Nanobody mutations at the helical face of a Sulfitobacter phosphorelay protein

The chemical problem at this site is that grease and negative charge sit side by side. The target, a phosphorelay protein from Sulfitobacter, offers a helical surface where leucine, isoleucine, valine and an exposed tryptophan lie among several aspartates. A binder has to cover the hydrophobic patch without leaving the acids unanswered, and without bringing negative charge of its own too close. Structures and outcomes here are all computed, not measured: calculation alone judges whether a mutation strengthens, weakens or leaves unchanged the binding.

Target sequence: MTQLNAKELPDLAKVRGDFFGTLRTSSEQIARHALLAWDGDNVEGINVNLKAAQDTLHRIVGAANRVGLHQLGHTARQCEQAIIGHLSGPDIDLAICPGELIVELDMFVQASNDILQHDA

Starting nanobody sequence: QVQLQESGGGLVQAGGSLRLSCAASGRTSSIYVAGWFRQAPGKEREFVATILWSSGVTYYTDSVKGRFTISRDNAKNTVYLQMNSLKPDDTAVYYCAADDRFRGKFKKAEEWEYWGQGTQVTVSS

A model of the two together, with the target as the first chain:
């Protein structure tokens, strides 16, 4: 039998509402980090920003899944894994911000904005 | 591949407004980023504003912040630059640019692949 009851439904709604506030802030942070990485002049500037975006995405994966936004959580995980792949790669690749990562981050921000406009 | 056509330039008095349009045609589904640059006589082409196509996130050079707004209409494949509170220093040929990838630095004109022909904006005192 399910362990859920009527009192737990209000708790889920509050968690979901809190998530939307967090998503708004997080998507803005990810967008800023994507632009700063894309405009980065050196290995450190590029990859500090990609790491910050990765950390933000990591937090979104779990939070989105807890509120039933599984597609958003999946998209966040894909972006996170792509960044991990870049940051774990050879030193020569670290000197360039991969355009493919910026595309994926931009699409995640679009998906987040769509949710915030229609489902929040 | 991608063709860009600007319109909306002209002569305007200081303090006035203009809206530039940039219509994209061809393989527009490959556009990931669009922007505006400008070139005043005797100067190099300088960055004005950029917009990310999917998210709509924008970035502006400091001298135009609060006065210029870049936007896009994905259904019309068109990018706009709304220019308010125009100053004589804004006088330039304005170029629309687009790219099918995020390469180099977005503030450097040489990093952008597709360009329009330019539209003249003249701001009189």

Residues are numbered sequentially along each chain, not by an antibody scheme. In the starting model, the binder's CDR2 lies near the target's Leu35, Asp106, Val109 and Gln110. Its CDR3 covers Trp38, Ile102 and Val103 with Phe102, while Lys105 and Lys107 form salt bridges with Asp41 and Asp39. CDR1 adds Tyr32 against Val103 and Val33 against Trp38. This design is the first running best.

The first step is p.Ser55Met in CDR2. Ser55 hydrogen-bonds to the target's Asp106 through both backbone and side chain, and touches Val109. The mutation is strongly disfavored by the calculation, and the running best stays. The model finds no reliable placement for Met55; a likely reason is that methionine is bulkier and lacks the hydroxyl that serves Asp106.

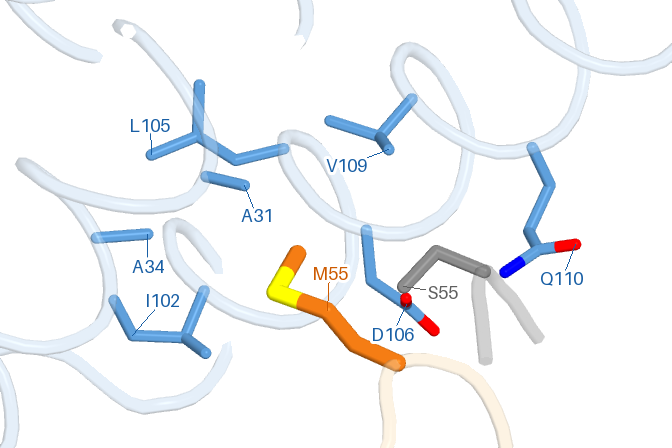
p.Ser55Met, with the old side chain in gray, the new one in orange and target residues, including Asp106, Val109 and Gln110, in blue. Each close-up shows one of several predicted models, with close polar atoms joined by dashes; the text counts only contacts that most of the models share.

Next comes p.Phe106Val in CDR3, where Phe106 lies against the target's Leu35, Trp38 and Asp39. The variant is far less likely to bind, by the model, and is not kept. Val106 has no dependable pose, so there are no new contacts to read. Valine is still hydrophobic, and the contacts alone do not explain so large a drop.

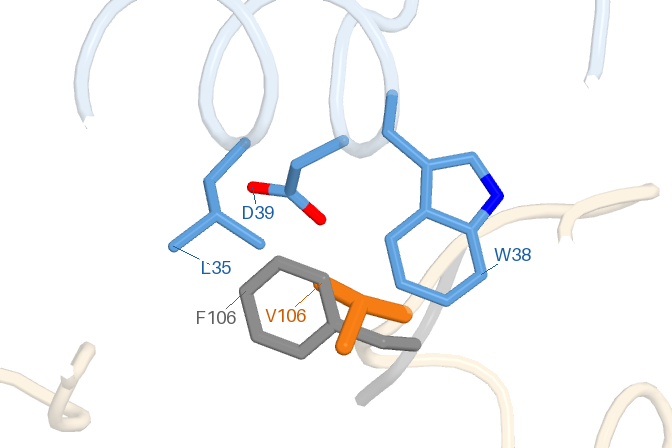
p.Phe106Val beside the target's Leu35, Trp38 and Asp39.

p.Ser54Asp changes a CDR2 residue whose backbone hydrogen-bonds to the target's Asp106 and whose side chain rests on Gln110. It is expected to be a much weaker binder, so the running best is unchanged. Asp54 is not placed with confidence. Repulsion probably contributes, since the mutation sets a second negative charge near Asp106.

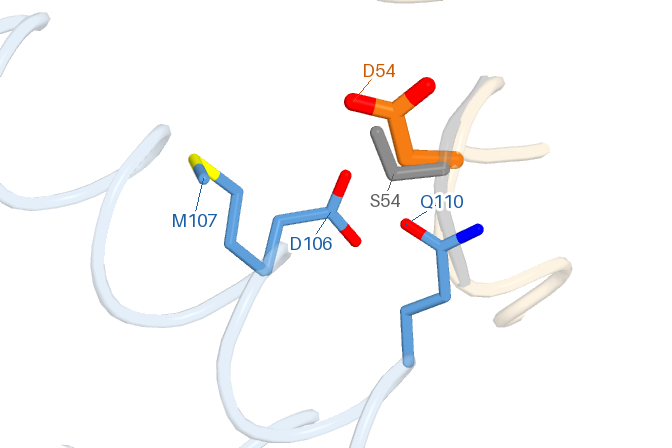
p.Ser54Asp near the target's Asp106, Met107 and Gln110.

p.Ser55Pro + p.Arg103Lys returns to Ser55 and its hydrogen bonds to Asp106, and also alters Arg103, a CDR3 residue that only grazes the target's Trp38. The pair is far inferior by the score and is dropped. Neither new residue has a trustworthy position. Proline has no hydroxyl to offer Asp106, which may matter, but the two mutations cannot be separated.

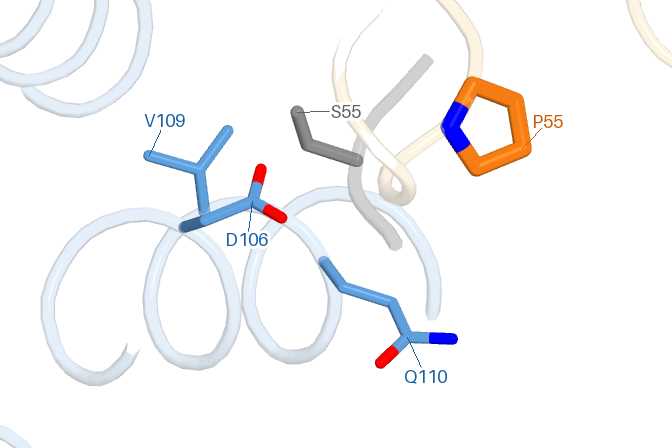
p.Ser55Pro, laid onto the earlier design's pose, near the target's Asp106, Val109 and Gln110.

p.Leu52His + p.Tyr59Asp acts on two CDR2 residues: Leu52, which covers the target's Leu35 and Asp106, and Tyr59, in slight contact with Leu35. The calculation strongly disfavors the pair, and the running best stands. No pose is reliable enough to show new contacts. Both mutations put more polar groups near Leu35, a plausible cause, though the step does not say which one does the harm.

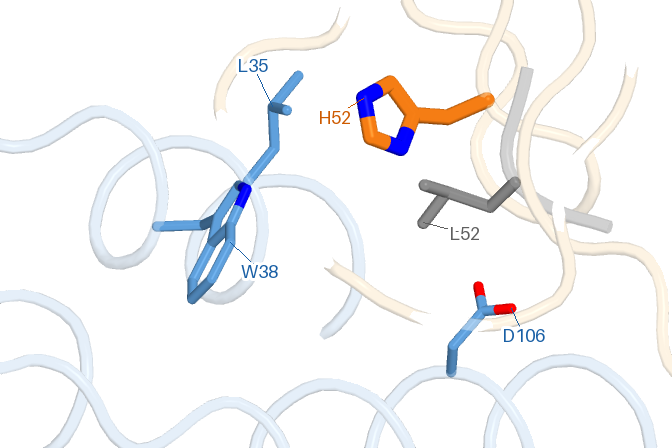
p.Leu52His near the target's Leu35, Trp38 and Asp106.

p.Leu52Tyr tests the same leucine alone, with the same contacts to Leu35 and Asp106 at stake. By the model, it is much less likely to bind, and Leu52 is retained. The position of Tyr52 remains uncertain. Tyrosine is larger than leucine and carries a polar hydroxyl, so it may simply fit this spot poorly.

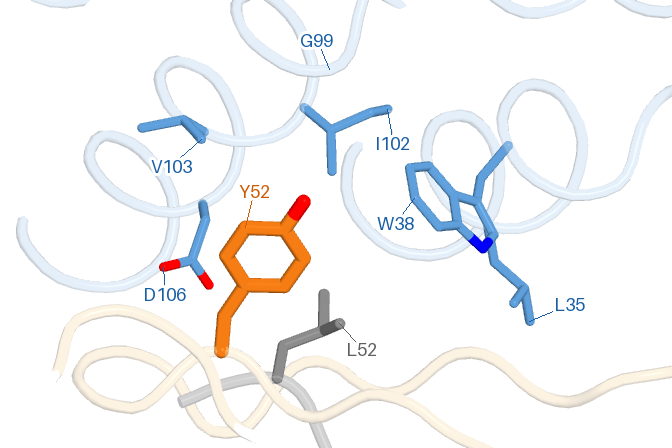
p.Leu52Tyr, with target residues including Leu35, Trp38, Val103 and Asp106.

p.Ser55Asn + p.Arg103Ile combines the serine that hydrogen-bonds to Asp106 with the arginine at the edge of Trp38. The result is expected to be a far weaker binder and is not carried forward. The model gives no firm pose for either residue. Asparagine can still hydrogen-bond, so its greater size is one possible fault; losing the charge of Arg103 is another.

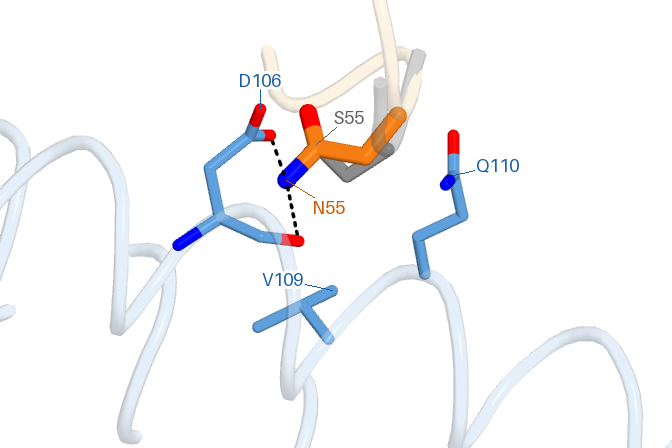
p.Ser55Asn near the target's Asp106, Val109 and Gln110.

p.Phe102Ile + p.Phe106Arg replaces both CDR3 phenylalanines. Phe102 spans the target's Trp38, Gly99, Ile102 and Val103, and Phe106 meets Leu35, Trp38 and Asp39. The double mutant is greatly inferior by the score, leaving the running best in place. Its contacts cannot be read with confidence. Removing two aromatic rings from a hydrophobic patch probably costs cover, but the blame cannot be divided.

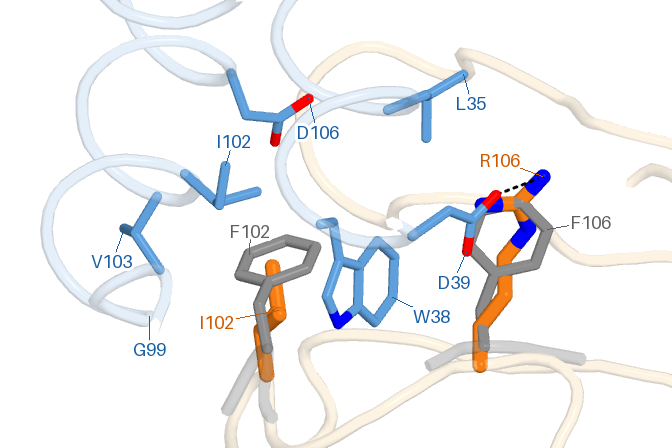
p.Phe102Ile + p.Phe106Arg, with target residues including Leu35, Trp38, Asp39, Ile102 and Val103.

p.Val33Met + p.Ser55Asn pairs a CDR1 valine lying on the target's Trp38 with the serine bound to Asp106. This too is strongly disfavored by the calculation, and neither mutation is kept. The new side chains have no settled location. Both are larger than the ones they replace, so crowding is a reasonable guess, with no way to tell at which position.

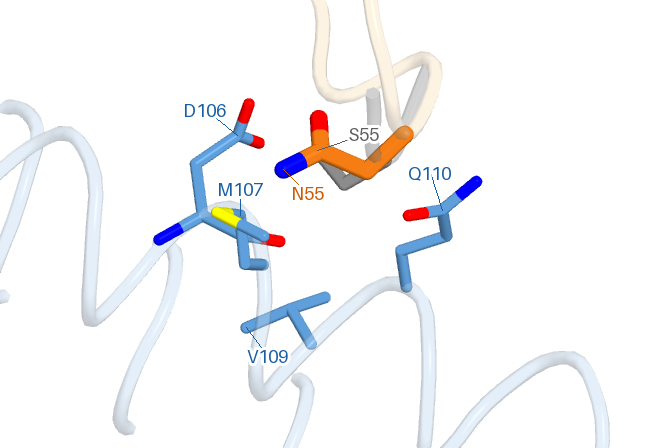
p.Ser55Asn, laid onto the earlier design's pose, near the target's Asp106, Met107, Val109 and Gln110.

p.Phe106Pro goes back to the CDR3 phenylalanine on Leu35, Trp38 and Asp39. The variant is far more likely to bind, by the model, and becomes the running best. Pro106 keeps Trp38 and Asp39 but gives up Leu35. Elsewhere, the binder's Tyr59 gains a hydrogen bond to Asp39, while Lys105 loses its contact with that residue. The smaller side chain may leave room for Tyr59, but valine is also smaller and fares badly here, so size cannot be the whole reason.

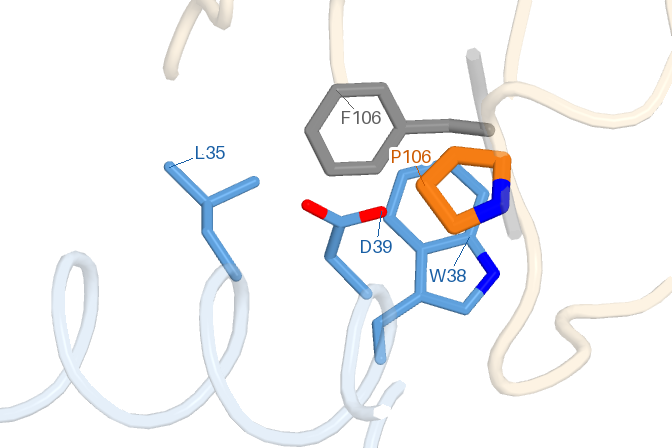
p.Phe106Pro beside the target's Leu35, Trp38 and Asp39.

p.Ser54Val, made on the Pro106 design, alters the residue whose backbone hydrogen-bonds to Asp106. It is favored by the calculation and is carried forward. Val54 keeps that backbone bond and now touches the target's Met107 and Gln110, though the binder's Leu52 loses contact with Trp38. The added hydrophobic surface against Met107 likely helps, and valine brings no charge near Asp106.

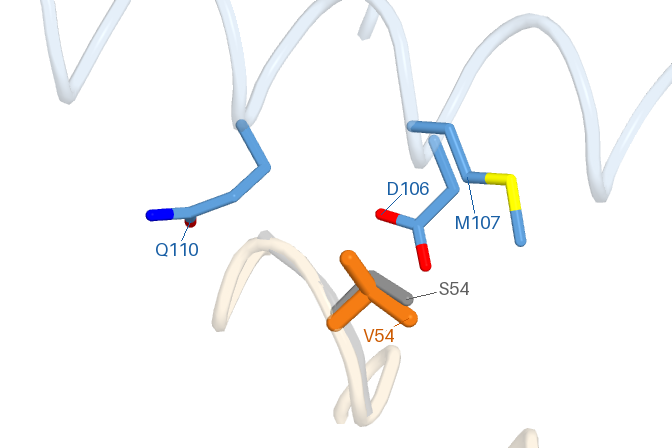
p.Ser54Val near the target's Asp106, Met107 and Gln110.

p.Leu52Thr + p.Ser55Arg changes the leucine on Leu35 and Asp106 together with the serine that hydrogen-bonds to Asp106 and touches Val109 and Gln110. The pair is expected to be a much weaker binder, and the running best holds. No confident arrangement emerges. Arginine's positive charge might have suited Asp106, so its bulk, or threonine's smaller hydrophobic surface, may outweigh that.

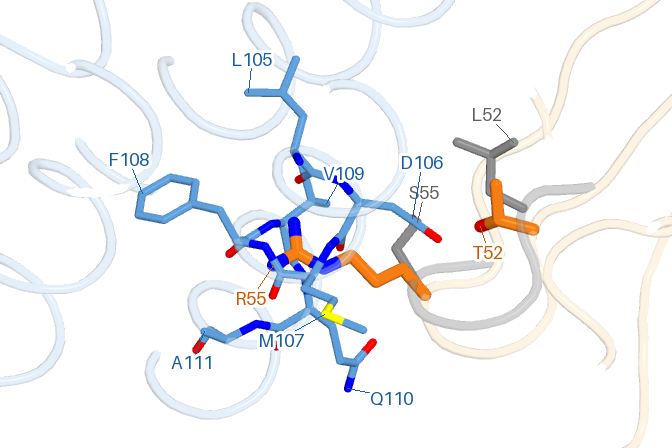
p.Leu52Thr + p.Ser55Arg, laid onto the earlier design's pose, with target residues including Asp106, Val109 and Gln110.

p.Lys105Arg affects a CDR3 lysine whose side chain hydrogen-bonds to the backbone of the target's Gly40. The score leaves it level with the running best, which keeps its lysine. Arg105 lies against Asp39 and Asp41; Leu52 regains Trp38 but loses Leu35, and Ser55 makes more contact with Asp106. Both side chains are positive, which probably explains why so little changes.

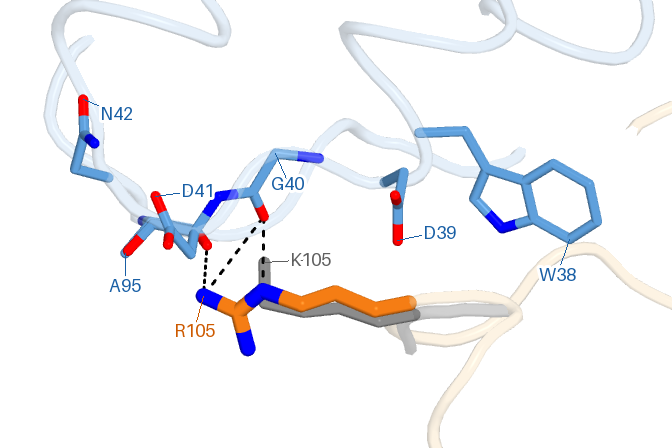
p.Lys105Arg, with target residues including Trp38, Asp39, Gly40 and Asp41.

p.Lys107Arg concerns the CDR3 lysine in a salt bridge with the target's Asp39. The model rates the variant as about equally likely to bind, so Lys107 remains. Arg107 keeps both the contact and the salt bridge, as expected when one positive side chain replaces another.

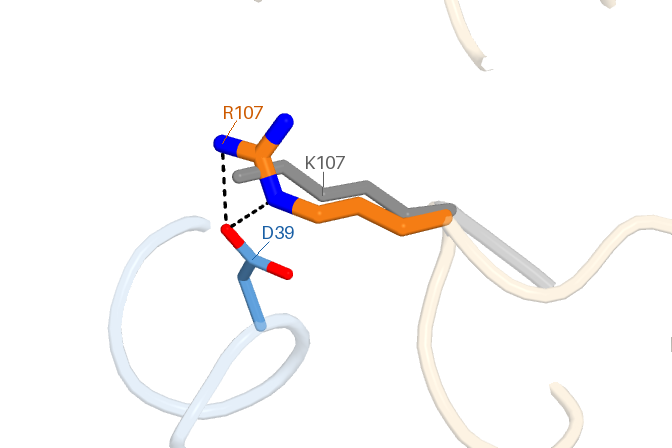
p.Lys107Arg beside the target's Asp39.

p.Tyr32Lys + p.Val57Ser joins a CDR1 tyrosine on the target's Val103 with a CDR2 valine on Ala31 and Leu35. The pair is superior by the score, and both mutations enter the running best. Lys32 still touches Val103, whereas Ser57 makes only slight contact with Ala31, Leu35 and Val109. These contacts do not explain the improvement, and neither mutation can be given the credit.

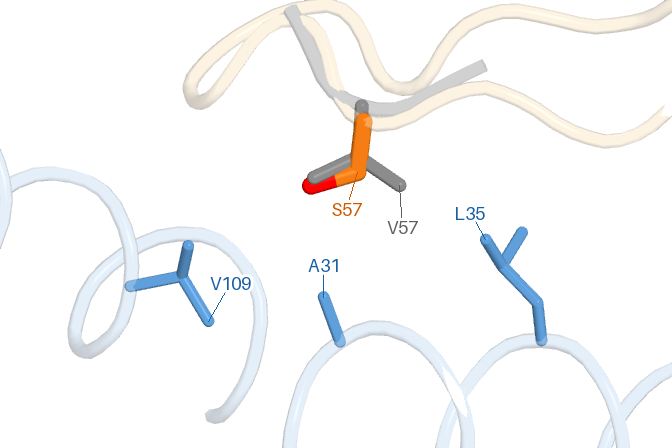
p.Val57Ser near the target's Ala31, Leu35 and Val109.

The overall best is therefore the starting nanobody with p.Tyr32Lys + p.Ser54Val + p.Val57Ser + p.Phe106Pro, predicted to be a far stronger binder than the start.

Final nanobody sequence: QVQLQESGGGLVQAGGSLRLSCAASGRTSSIKVAGWFRQAPGKEREFVATILWVSGSTYYTDSVKGRFTISRDNAKNTVYLQMNSLKPDDTAVYYCAADDRFRGKPKKAEEWEYWGQGTQVTVSS

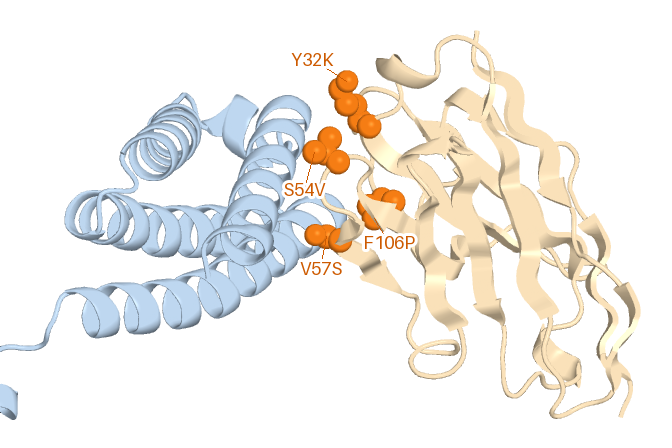
The whole final complex, with the target in pale blue, the binder in pale orange and the side chains that differ from the start as orange spheres.

What this target wants, as far as the predictions favor anything, is a hydrophobic core with positive charge at its acidic edge. At binder position 52, leucine is preferred for covering Leu35: tyrosine alone is disfavored, as are histidine and threonine in pairs. Position 55 favors a small serine that hydrogen-bonds to Asp106; every replacement is larger and fares much worse, though only methionine is tested alone. Next to it, position 54 suits an uncharged, hydrophobic valine and should not carry an aspartate.

In CDR3, Phe102 covers the patch around Trp38, Ile102 and Val103 and is best kept, although it is tested only alongside a change at 106. Position 106 favors proline over phenylalanine and disfavors valine; arginine fails there only in a pair. Positions 105 and 107 need a positive charge facing Asp41 and Asp39, and lysine or arginine serves about equally. Tyr59 is worth keeping for its modelled hydrogen bond to Asp39. Lys32 and Ser57 are favored only as a pair, for reasons the contacts leave open. One point to watch is the binder's Lys65, which sits close to the target's Arg32, where like charges may repel.